# Side-chain changes in a minibinder against a regulator of ribonuclease activity B domain

The binder covers a surface where the edge of the target's β-sheet runs beside a helix, offering free backbone groups, nonpolar side chains and a border of acidic residues. The target is a regulator of ribonuclease activity B domain-containing protein from Pseudomonadota, and the binder is a 92-residue minibinder. All structures and effects on binding are computed, not measured.

Target sequence: MPTPPELLASLEGSDDPDALVLLQMAHVGADLRQPHSPEFAFEADDEASALALAHELAALDYSVQLHAPDAENPGYQVIAQKHMLLELSALNILSQEFEALAERHAAVYDGWGAEIVE

Starting binder sequence: SNYKILNIEIDIKPLSDEEIEELIEKVEEIVREPMRKGKVRKLTVEVAGGSLFLVIRLENATPEEIKQIVEKILKLAKENGLKLSIWFRKRN

Structure prediction before any mutation:
């Protein structure tokens, strides 16, 4: 089912970048009433920080992947994934919590993405 | 905080090599004007593992400008019946 018009209206006019993302997903057929499996990306400068960060994310029930540096990405990449509803208020709260979490681990929170669910 | 990098992964397993080349040309066409205006700093395109990976590095693009780029690329993938994933990255 397409995302309902009242849900789309609640996202329109916002300057929030995540509202923009959600609107674009809905415009191309995502049903935002359905859970998605977003991935949240972090970058840490060293392996110890990446492992500590990954441990905390796993304790919060995320599925976590760790990728070592390569030519394109000089830091350690930590990817946390969870099956959840993509609500703007939830994403705002997570962004704040993930920035604080990243700071505690000498890392940065680098954004998120998801496969479109229709 | 603004998203500075748009990553799109498109499942191209259903496509022939010729169709993949045509898809890449259409993506390049979509970003040509934003690149000329300095709103897209760089487009990187990679074919790997049955996927087309697009990395679009943004420069001072407004939310509306980002919307227009995203809509065109997602519409192109949808018109070809292709599954896709989208990522917005902040890049500090």
């Amino acid at each position: 089912m397409p995302t309902p018009p009242e849900l789309l209206a609640s996202l329109e006019g916002s300057d929030d970048p995540d509202a923009l993302v959600l609107l674009q997903m809905a415009h191309v057929g995502a049903d935002l009433r359905q859970p998605h499996s977003p991935e949240f990306a972090f970058e840490a400068d060293d392996e110890a920080s990446a492992l500590a960060l990954a441990h905390e994310l796993a304790a919060l029930d995320y599925s976590v992947q760790l990728h070592a540096p390569d030519a394109e990405n000089p830091g350690y990449q930590v990817i946390a994934q969870k099956h959840m509803l993509l609500e703007l208020s939830a994403l705002n709260i997570l962004s704040q919590e993930f920035e604080a979490l990243a700071e505690r681990h000498a890392a940065v929170y680098d954004g998120w993405g998801a496969e479109i669910v229709e | 905080s603004n998203y500075k990098i748009l990553n799109i992964e498109i499942d191209i397993k259903p496509l022939s090599d010729e169709e993949i080349e045509e898809l890449i040309e259409k993506v390049e066409e979509i970003v040509r004007e934003p690149m000329r205006k300095g709103k897209v700093r760089k487009l990187t395109v990679e074919v790997a593992g049955g996927s087309l990976f697009l990395v679009i590095r943004l420069e001072n693009a407004t939310p509306e400008e980002i919307k227009q780029i995203v809509e065109k690329i997602l519409k192109l993938a949808k018109e070809n019946g292709l599954k896709l994933s989208i990522w917005f990255r902040k890049r500090n």

In the starting model, the binder's fourth strand pairs with the target's sheet edge, its second helix rests against the target's helix, and its basic C-terminal residues meet target carboxylates. Each variant is made from, and compared with, the best design so far, called the parent.

## Ser1 to Asp and Leu84 to Pro

Ser1 to Asp with Leu84 to Pro: predicted binding deteriorates versus the parent. Binder Leu84, in the fourth strand, touches target Ile116 and hydrogen-bonds to its backbone, whereas the variant cannot be placed reliably. Proline lacks an amide hydrogen and probably disrupts strand pairing, although Asp1 may contribute.

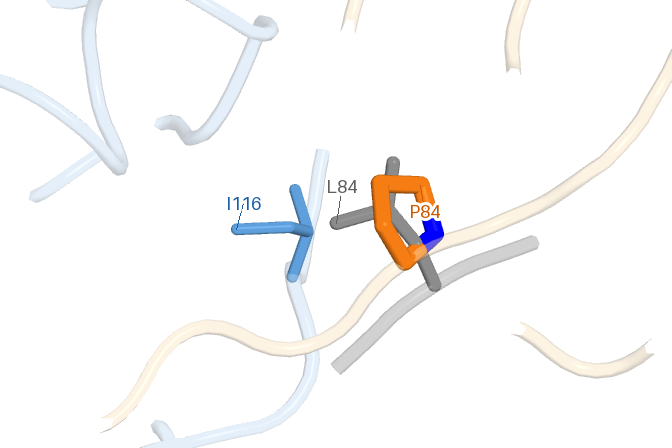
Leu84 to Pro, with the old side chain gray, the new one orange and target Ile116 blue. In every panel, a dashed line is a polar contact in that particular model; a bond that most other predictions lack is treated as absent in the text.

## Arg91 to Leu

Given Arg91 to Leu, the variant is expected to fall short of the parent in binding. Arg91, in the binder's C-terminal loop, forms a salt bridge with target Glu43 and a backbone hydrogen bond to Asp110. With leucine, no dependable complex emerges. A purely nonpolar side chain may suit this acidic patch poorly.

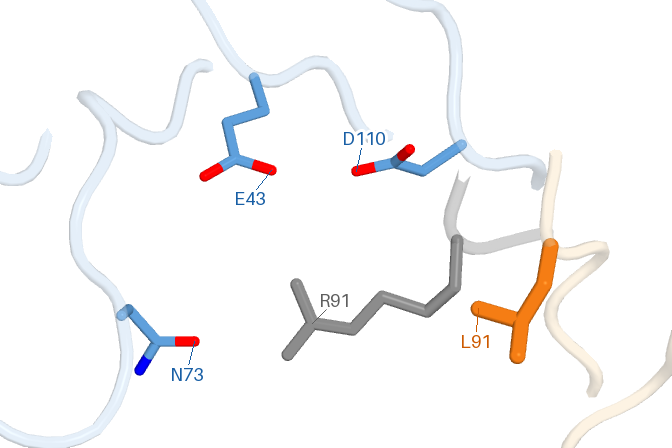
Arg91 to Leu, with target Glu43, Asn73 and Asp110.

## Lys78 to Arg and Ile86 to Met

Modelled binding strength with Lys78 to Arg and Ile86 to Met seems level with the parent's. Arginine preserves the salt bridge from the binder's second helix to target Glu118. Methionine keeps the strand's backbone bond to target Ala114 and adds packing against Gln24 and Met25, without net benefit for the pair.

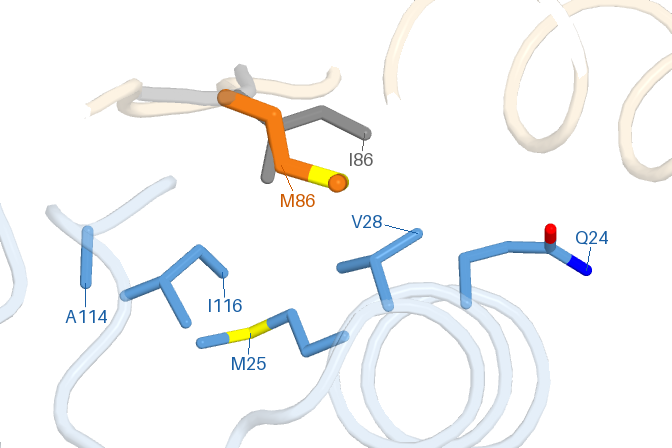
Ile86 to Met, among target Gln24, Met25, Val28, Ala114 and Ile116.

## Ser1 to Ile

Ser1 to Ile: predicted binding holds steady. The binder's N-terminal serine only grazes target Pro17, while isoleucine rests against it. A nonpolar contact at a presumably mobile chain end appears to be worth little.

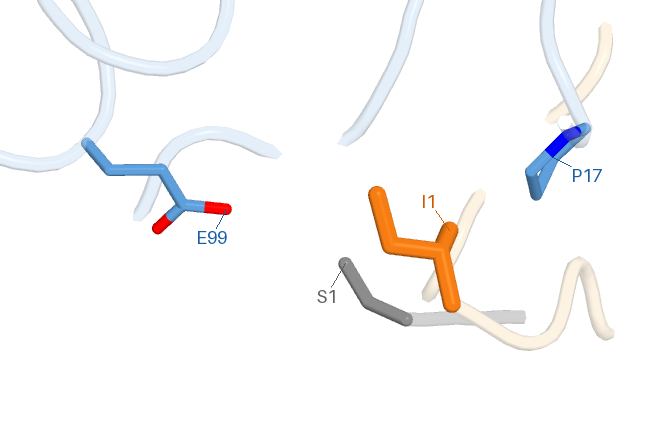
Ser1 to Ile, with target Pro17 and Glu99.

## Ser1 to Val and Arg89 to Lys

With Ser1 to Val and Arg89 to Lys, the variant is expected to bind less well than the parent. Binder Arg89, in the fourth strand, lies against target Asp110 and forms a salt bridge with it; the variant's placement is uncertain. Because position 1 tolerates the similar isoleucine, lysine is the likelier cause, retaining the charge but lacking arginine's broad hydrogen-bonding group.

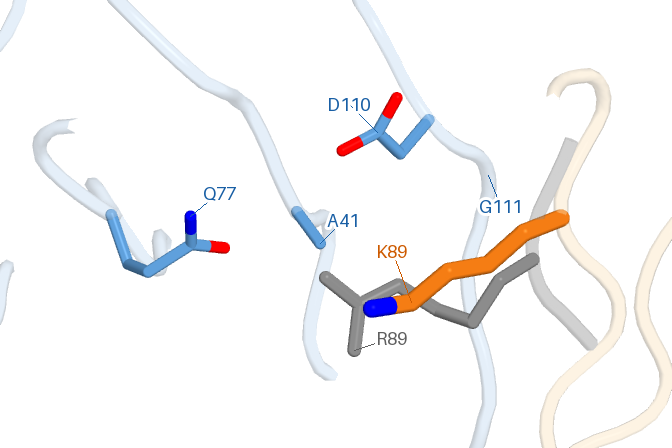
Arg89 to Lys, with target Ala41, Gln77, Asp110 and Gly111.

## Ser1 to Gln and Lys67 to Glu

Computed affinity with Ser1 to Gln and Lys67 to Glu is about that of the parent. Gln1 merely brushes target Pro17 and Glu99. On the binder's second helix, Lys67 contacts target Leu20 and Gln24, and glutamate retains only Gln24. Neither partner is charged, which may explain why charge reversal is tolerated.

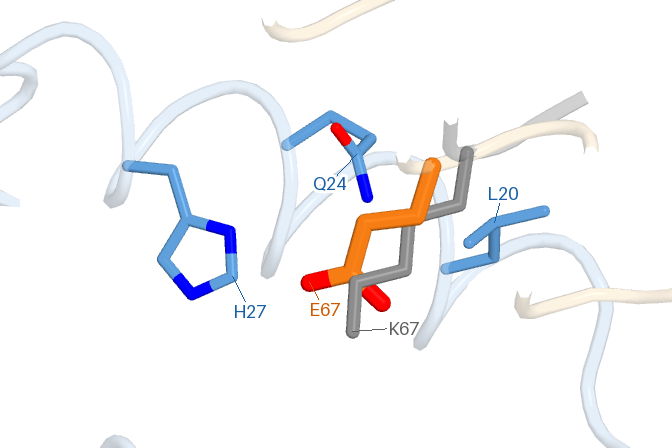
Lys67 to Glu, beside target Leu20, Gln24 and His27.

## Lys90 to Arg and Arg91 to Ala

Lys90 to Arg with Arg91 to Ala: predicted binding weakens. In the parent, these loop residues form salt bridges with target Glu99 and Glu43, respectively, and both hydrogen-bond to Asp110. The variant has no trustworthy bound arrangement. Shortening residue 91 is a plausible cause, given the leucine result, but the two effects cannot be separated.

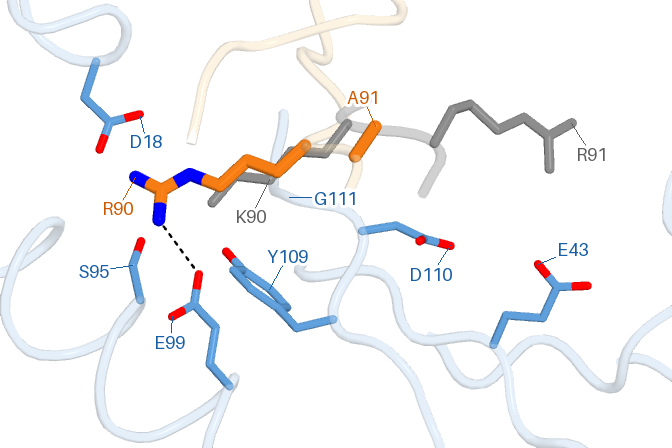
Lys90 to Arg and Arg91 to Ala, with target residues including Glu43, Glu99 and Asp110.

## Lys67 to Arg

Given Lys67 to Arg, the variant is expected to equal the parent in binding. The side chain stays on target Gln24 and trades Leu20 for His27. As glutamate is also tolerated, this helix position seems to accept long polar residues of either charge.

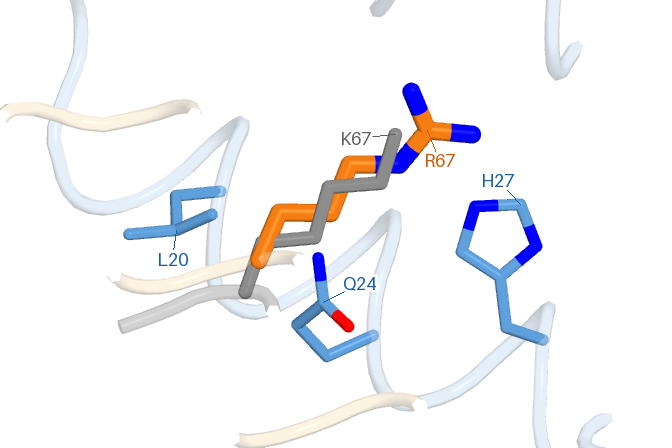
Lys67 to Arg, beside target Leu20, Gln24 and His27.

## Tyr3 to Asn and Lys78 to Val

Predicted binding strength with Tyr3 to Asn and Lys78 to Val is far lower than the parent's. Tyr3, near the binder's N-terminus, covers target Pro17 and Asp18 and hydrogen-bonds to Asp18 and Trp112, while binder Lys78 pairs with target Glu118. The variant cannot be positioned with confidence. Asparagine lacks the ring's reach and valine lacks the charge, so either loss could matter. The starting design remains the parent.

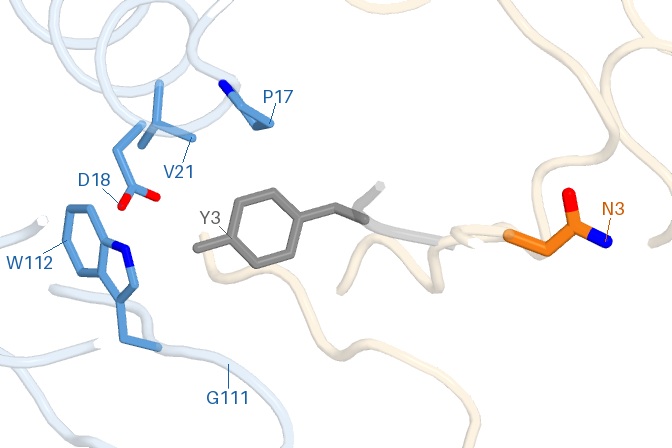
Tyr3 to Asn, laid onto the earlier design's pose, with target residues including Pro17, Asp18 and Trp112.

## Leu74 to His and Ile86 to Leu

Leu74 to His with Ile86 to Leu: predicted binding improves greatly, and this variant becomes the parent. On the second helix, His74 contacts target Val28 as leucine does. Leu86 keeps the backbone bond to target Ala114 and now fits against Gln24, Met25 and Ile116. Branching farther from the backbone may help it fill the space between helix and sheet, although neither change is tested alone here.

Elsewhere, binder Lys67 gains contact with target His27. Binder Tyr3 loses its hydrogen bond to Asp18, and binder Ile66 and Leu84 lose their packing against Leu20 and Ile116, respectively.

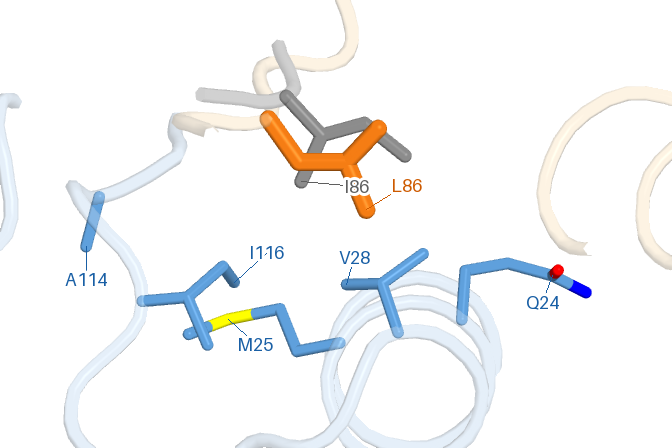
Ile86 to Leu, among target Gln24, Met25, Val28, Ala114 and Ile116.

## Ile66 to Met and Arg91 to Tyr

With Ile66 to Met and Arg91 to Tyr, the variant is expected to match the parent in binding. Helix residue 66 touches target Gln24 either way. Tyr91 gives up the Glu43 salt bridge but keeps the packing against target Val108 and Asp110 and the backbone hydrogen bond, suggesting that a large polar ring can substitute in this context. Binder Leu6 and Phe88 gain contacts with target Gln24 and Gly111, while binder Glu9 approaches the like-charged target Glu39.

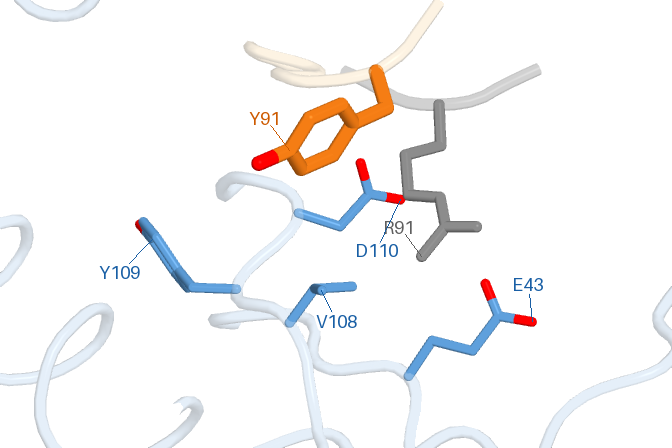
Arg91 to Tyr, with target Glu43, Val108, Tyr109 and Asp110.

## His74 to Leu and Phe88 to His

Modelled binding strength with His74 to Leu and Phe88 to His is far higher than the parent's, and both changes carry forward. Leu74 contacts target Ile116 as well as Val28. His88 retains the fourth strand's backbone bond to target Trp112, and adds contact with Pro17 and a hydrogen bond to Asp18. Its ring can donate that bond whereas phenylalanine's cannot, a plausible source of the gain. Binder Ala48 and Gly49 also engage target Glu72, and binder Ile66 regains Leu20.

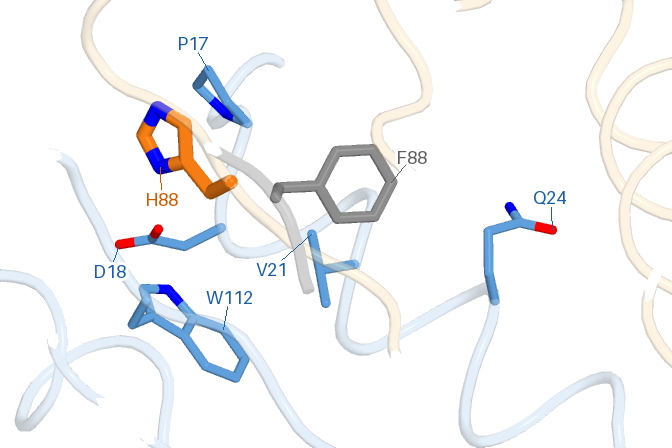
Phe88 to His, with target Pro17, Asp18, Val21, Gln24 and Trp112.

## Ile5 to Val

Ile5 to Val: predicted binding is essentially unchanged. Either residue in the binder's first strand only skims target Leu20, so a methyl group probably matters little. Binder Arg91 loses contact with target Val108 at no evident cost.

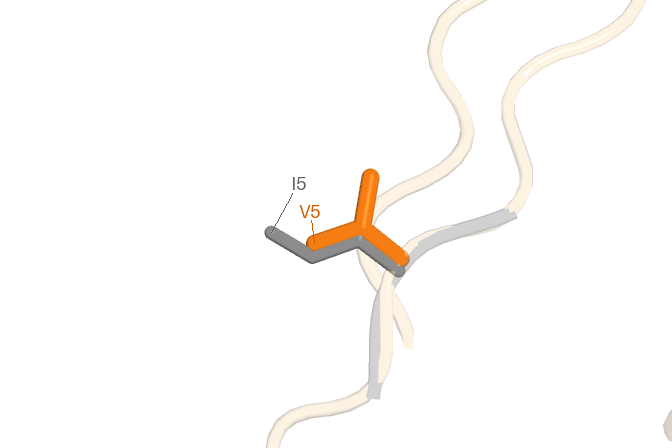
Ile5 to Val, with no target residue near enough to be drawn.

## Ser85 to Met and Trp87 to Tyr

Given Ser85 to Met and Trp87 to Tyr, the variant is expected to fall far short of the parent in binding. Both lie in the fourth strand. Where serine makes little contact, Met85 reaches target Glu39, Gly113, Ala114 and Glu115. Trp87 spreads across target Ala41, Gly111, Trp112 and Gly113, whereas tyrosine scarcely meets the surface.

The small alanine and glycines probably leave a flat patch that suits the larger ring, though the changes are not separated. Binder His88 also loses its Asp18 hydrogen bond, and Arg91 its hold on target Glu43 and Val108.

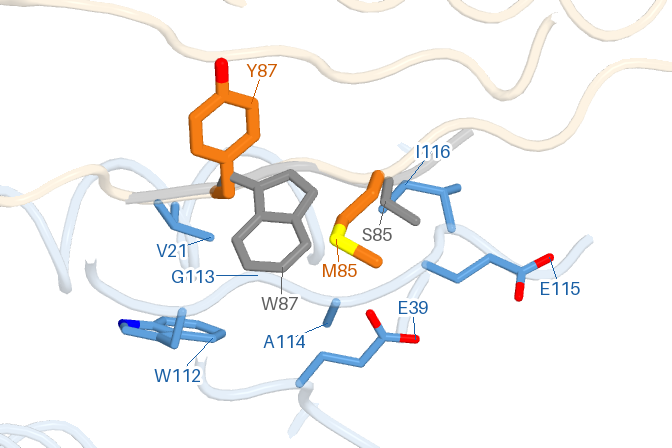
Trp87 to Tyr and Ser85 to Met, with target residues including Glu39, Trp112, Gly113 and Glu115.

## Leu74 to His

Computed affinity for the Leu74 to His variant is higher than for the parent, which it replaces. Histidine keeps contact with target Val28, gives up Ile116 and hydrogen-bonds to Glu118, while binder Trp87 loses contact with target Gly111. This single change suggests that a polar ring suits the boundary between nonpolar and acidic surface.

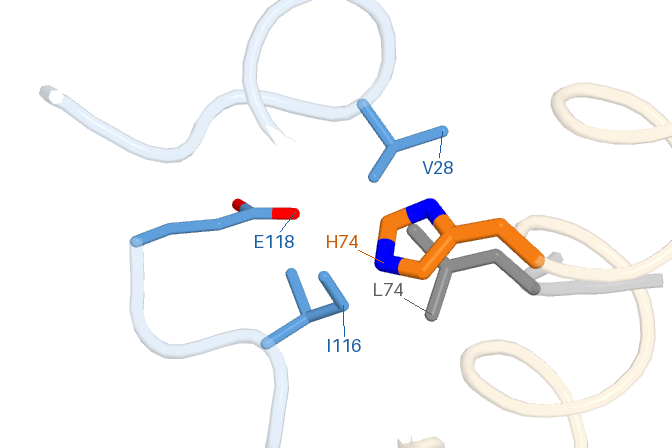
Leu74 to His, with target Val28, Ile116 and Glu118.

## Ile5 to Glu and Ile66 to Leu

Ile5 to Glu with Ile66 to Leu: predicted binding declines. The local contacts do not explain this, since residue 5 still grazes target Leu20 and residue 66 still meets Leu20 and Gln24. Elsewhere, binder Leu6 loses Leu20 and Arg91 loses its backbone hydrogen bond to target Asp110, so the effect may be indirect.

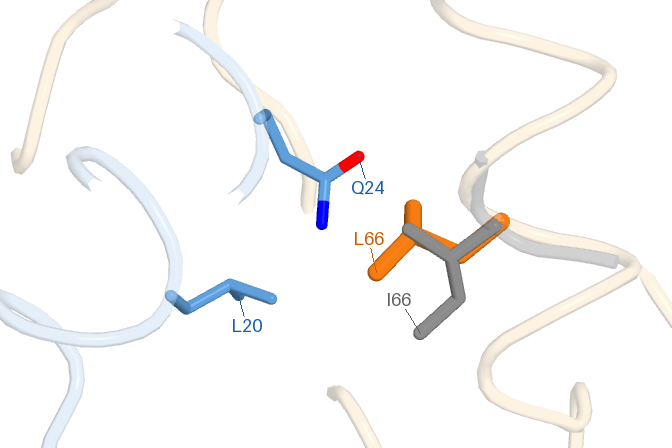
Ile66 to Leu, beside target Leu20 and Gln24.

## Glu71 to Lys and His88 to Arg

With Glu71 to Lys and His88 to Arg, the variant is expected to bind about as well as the parent. Helix residue 71 remains at the fringe of target His27 and Val28. Arg88 keeps the backbone pairing, lies against target Pro17, Asp18 and Trp112, and forms a salt bridge with Asp18, while binder Leu6 loses Leu20. Either polar partner for Asp18 appears adequate.

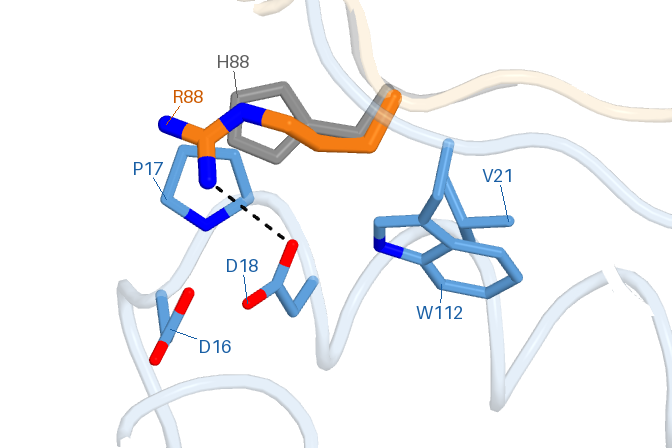
His88 to Arg, with target Asp16, Pro17, Asp18, Val21 and Trp112.

## Leu84 to Tyr and Ser85 to Trp

Predicted binding strength with Leu84 to Tyr and Ser85 to Trp seems level with that of the parent, which is retained. Tyr84 keeps the backbone bond to target Ile116 and adds packing there. Trp85 turns serine's glancing contacts into packing against target Ala114 and Glu115, and hydrogen-bonds to Glu39. Binder Trp87 gains Glu39, while Arg91 loses Val108. This end of the strand apparently accommodates bulk without rewarding it.

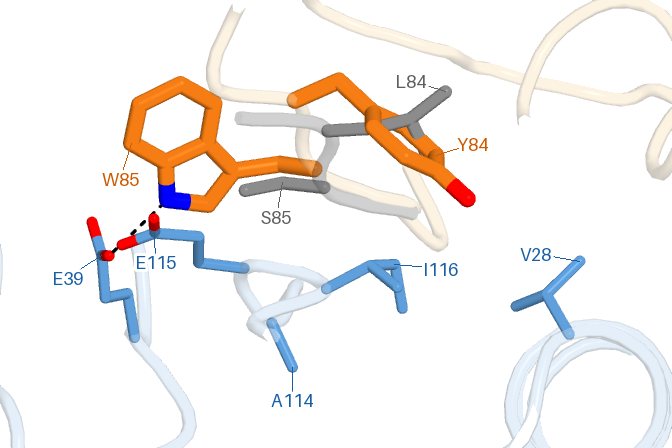
Leu84 to Tyr and Ser85 to Trp, with target Val28, Glu39, Ala114, Glu115 and Ile116.

## The best design and what the predictions favor

The best design differs from the start by Leu74 to His, Ile86 to Leu and Phe88 to His. It is predicted to bind far better, and its interface is modelled with confidence.

Final binder sequence: SNYKILNIEIDIKPLSDEEIEELIEKVEEIVREPMRKGKVRKLTVEVAGGSLFLVIRLENATPEEIKQIVEKIHKLAKENGLKLSLWHRKRN

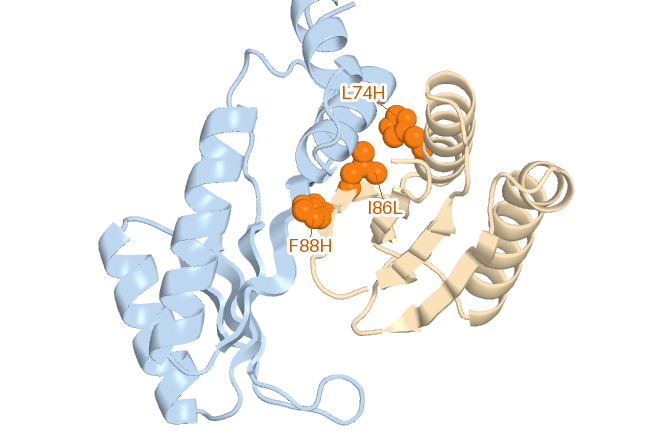
The final complex, with the target pale blue, the binder pale orange and side chains that differ from the start as orange spheres.

The predictions favor a binder strand whose residues 84, 86, 88 and adjoining 90 pair with the backbone of target Ile116, Ala114, Trp112 and Asp110. Along it, the preferred combination has leucine at 86 reaching the target helix, tryptophan at 87 over the sheet, and a hydrogen-bond donor, histidine or arginine, at 88 facing target Asp18. On the binder's helix, histidine at 74 spans target Val28 and Glu118.

Around this core, the predictions support keeping binder Tyr3 and the basic Lys78, Arg89, Lys90 and Arg91, though tyrosine can serve at 91. Positions 1 and 67 tolerate several side chains. Leucine at 91 is disfavored on its own. Paired changes also argue, less directly, against proline in the pairing strand, a smaller ring at 87, lysine at 89, alanine at 91, Glu5 with Leu66, and removing Tyr3 and Lys78 together.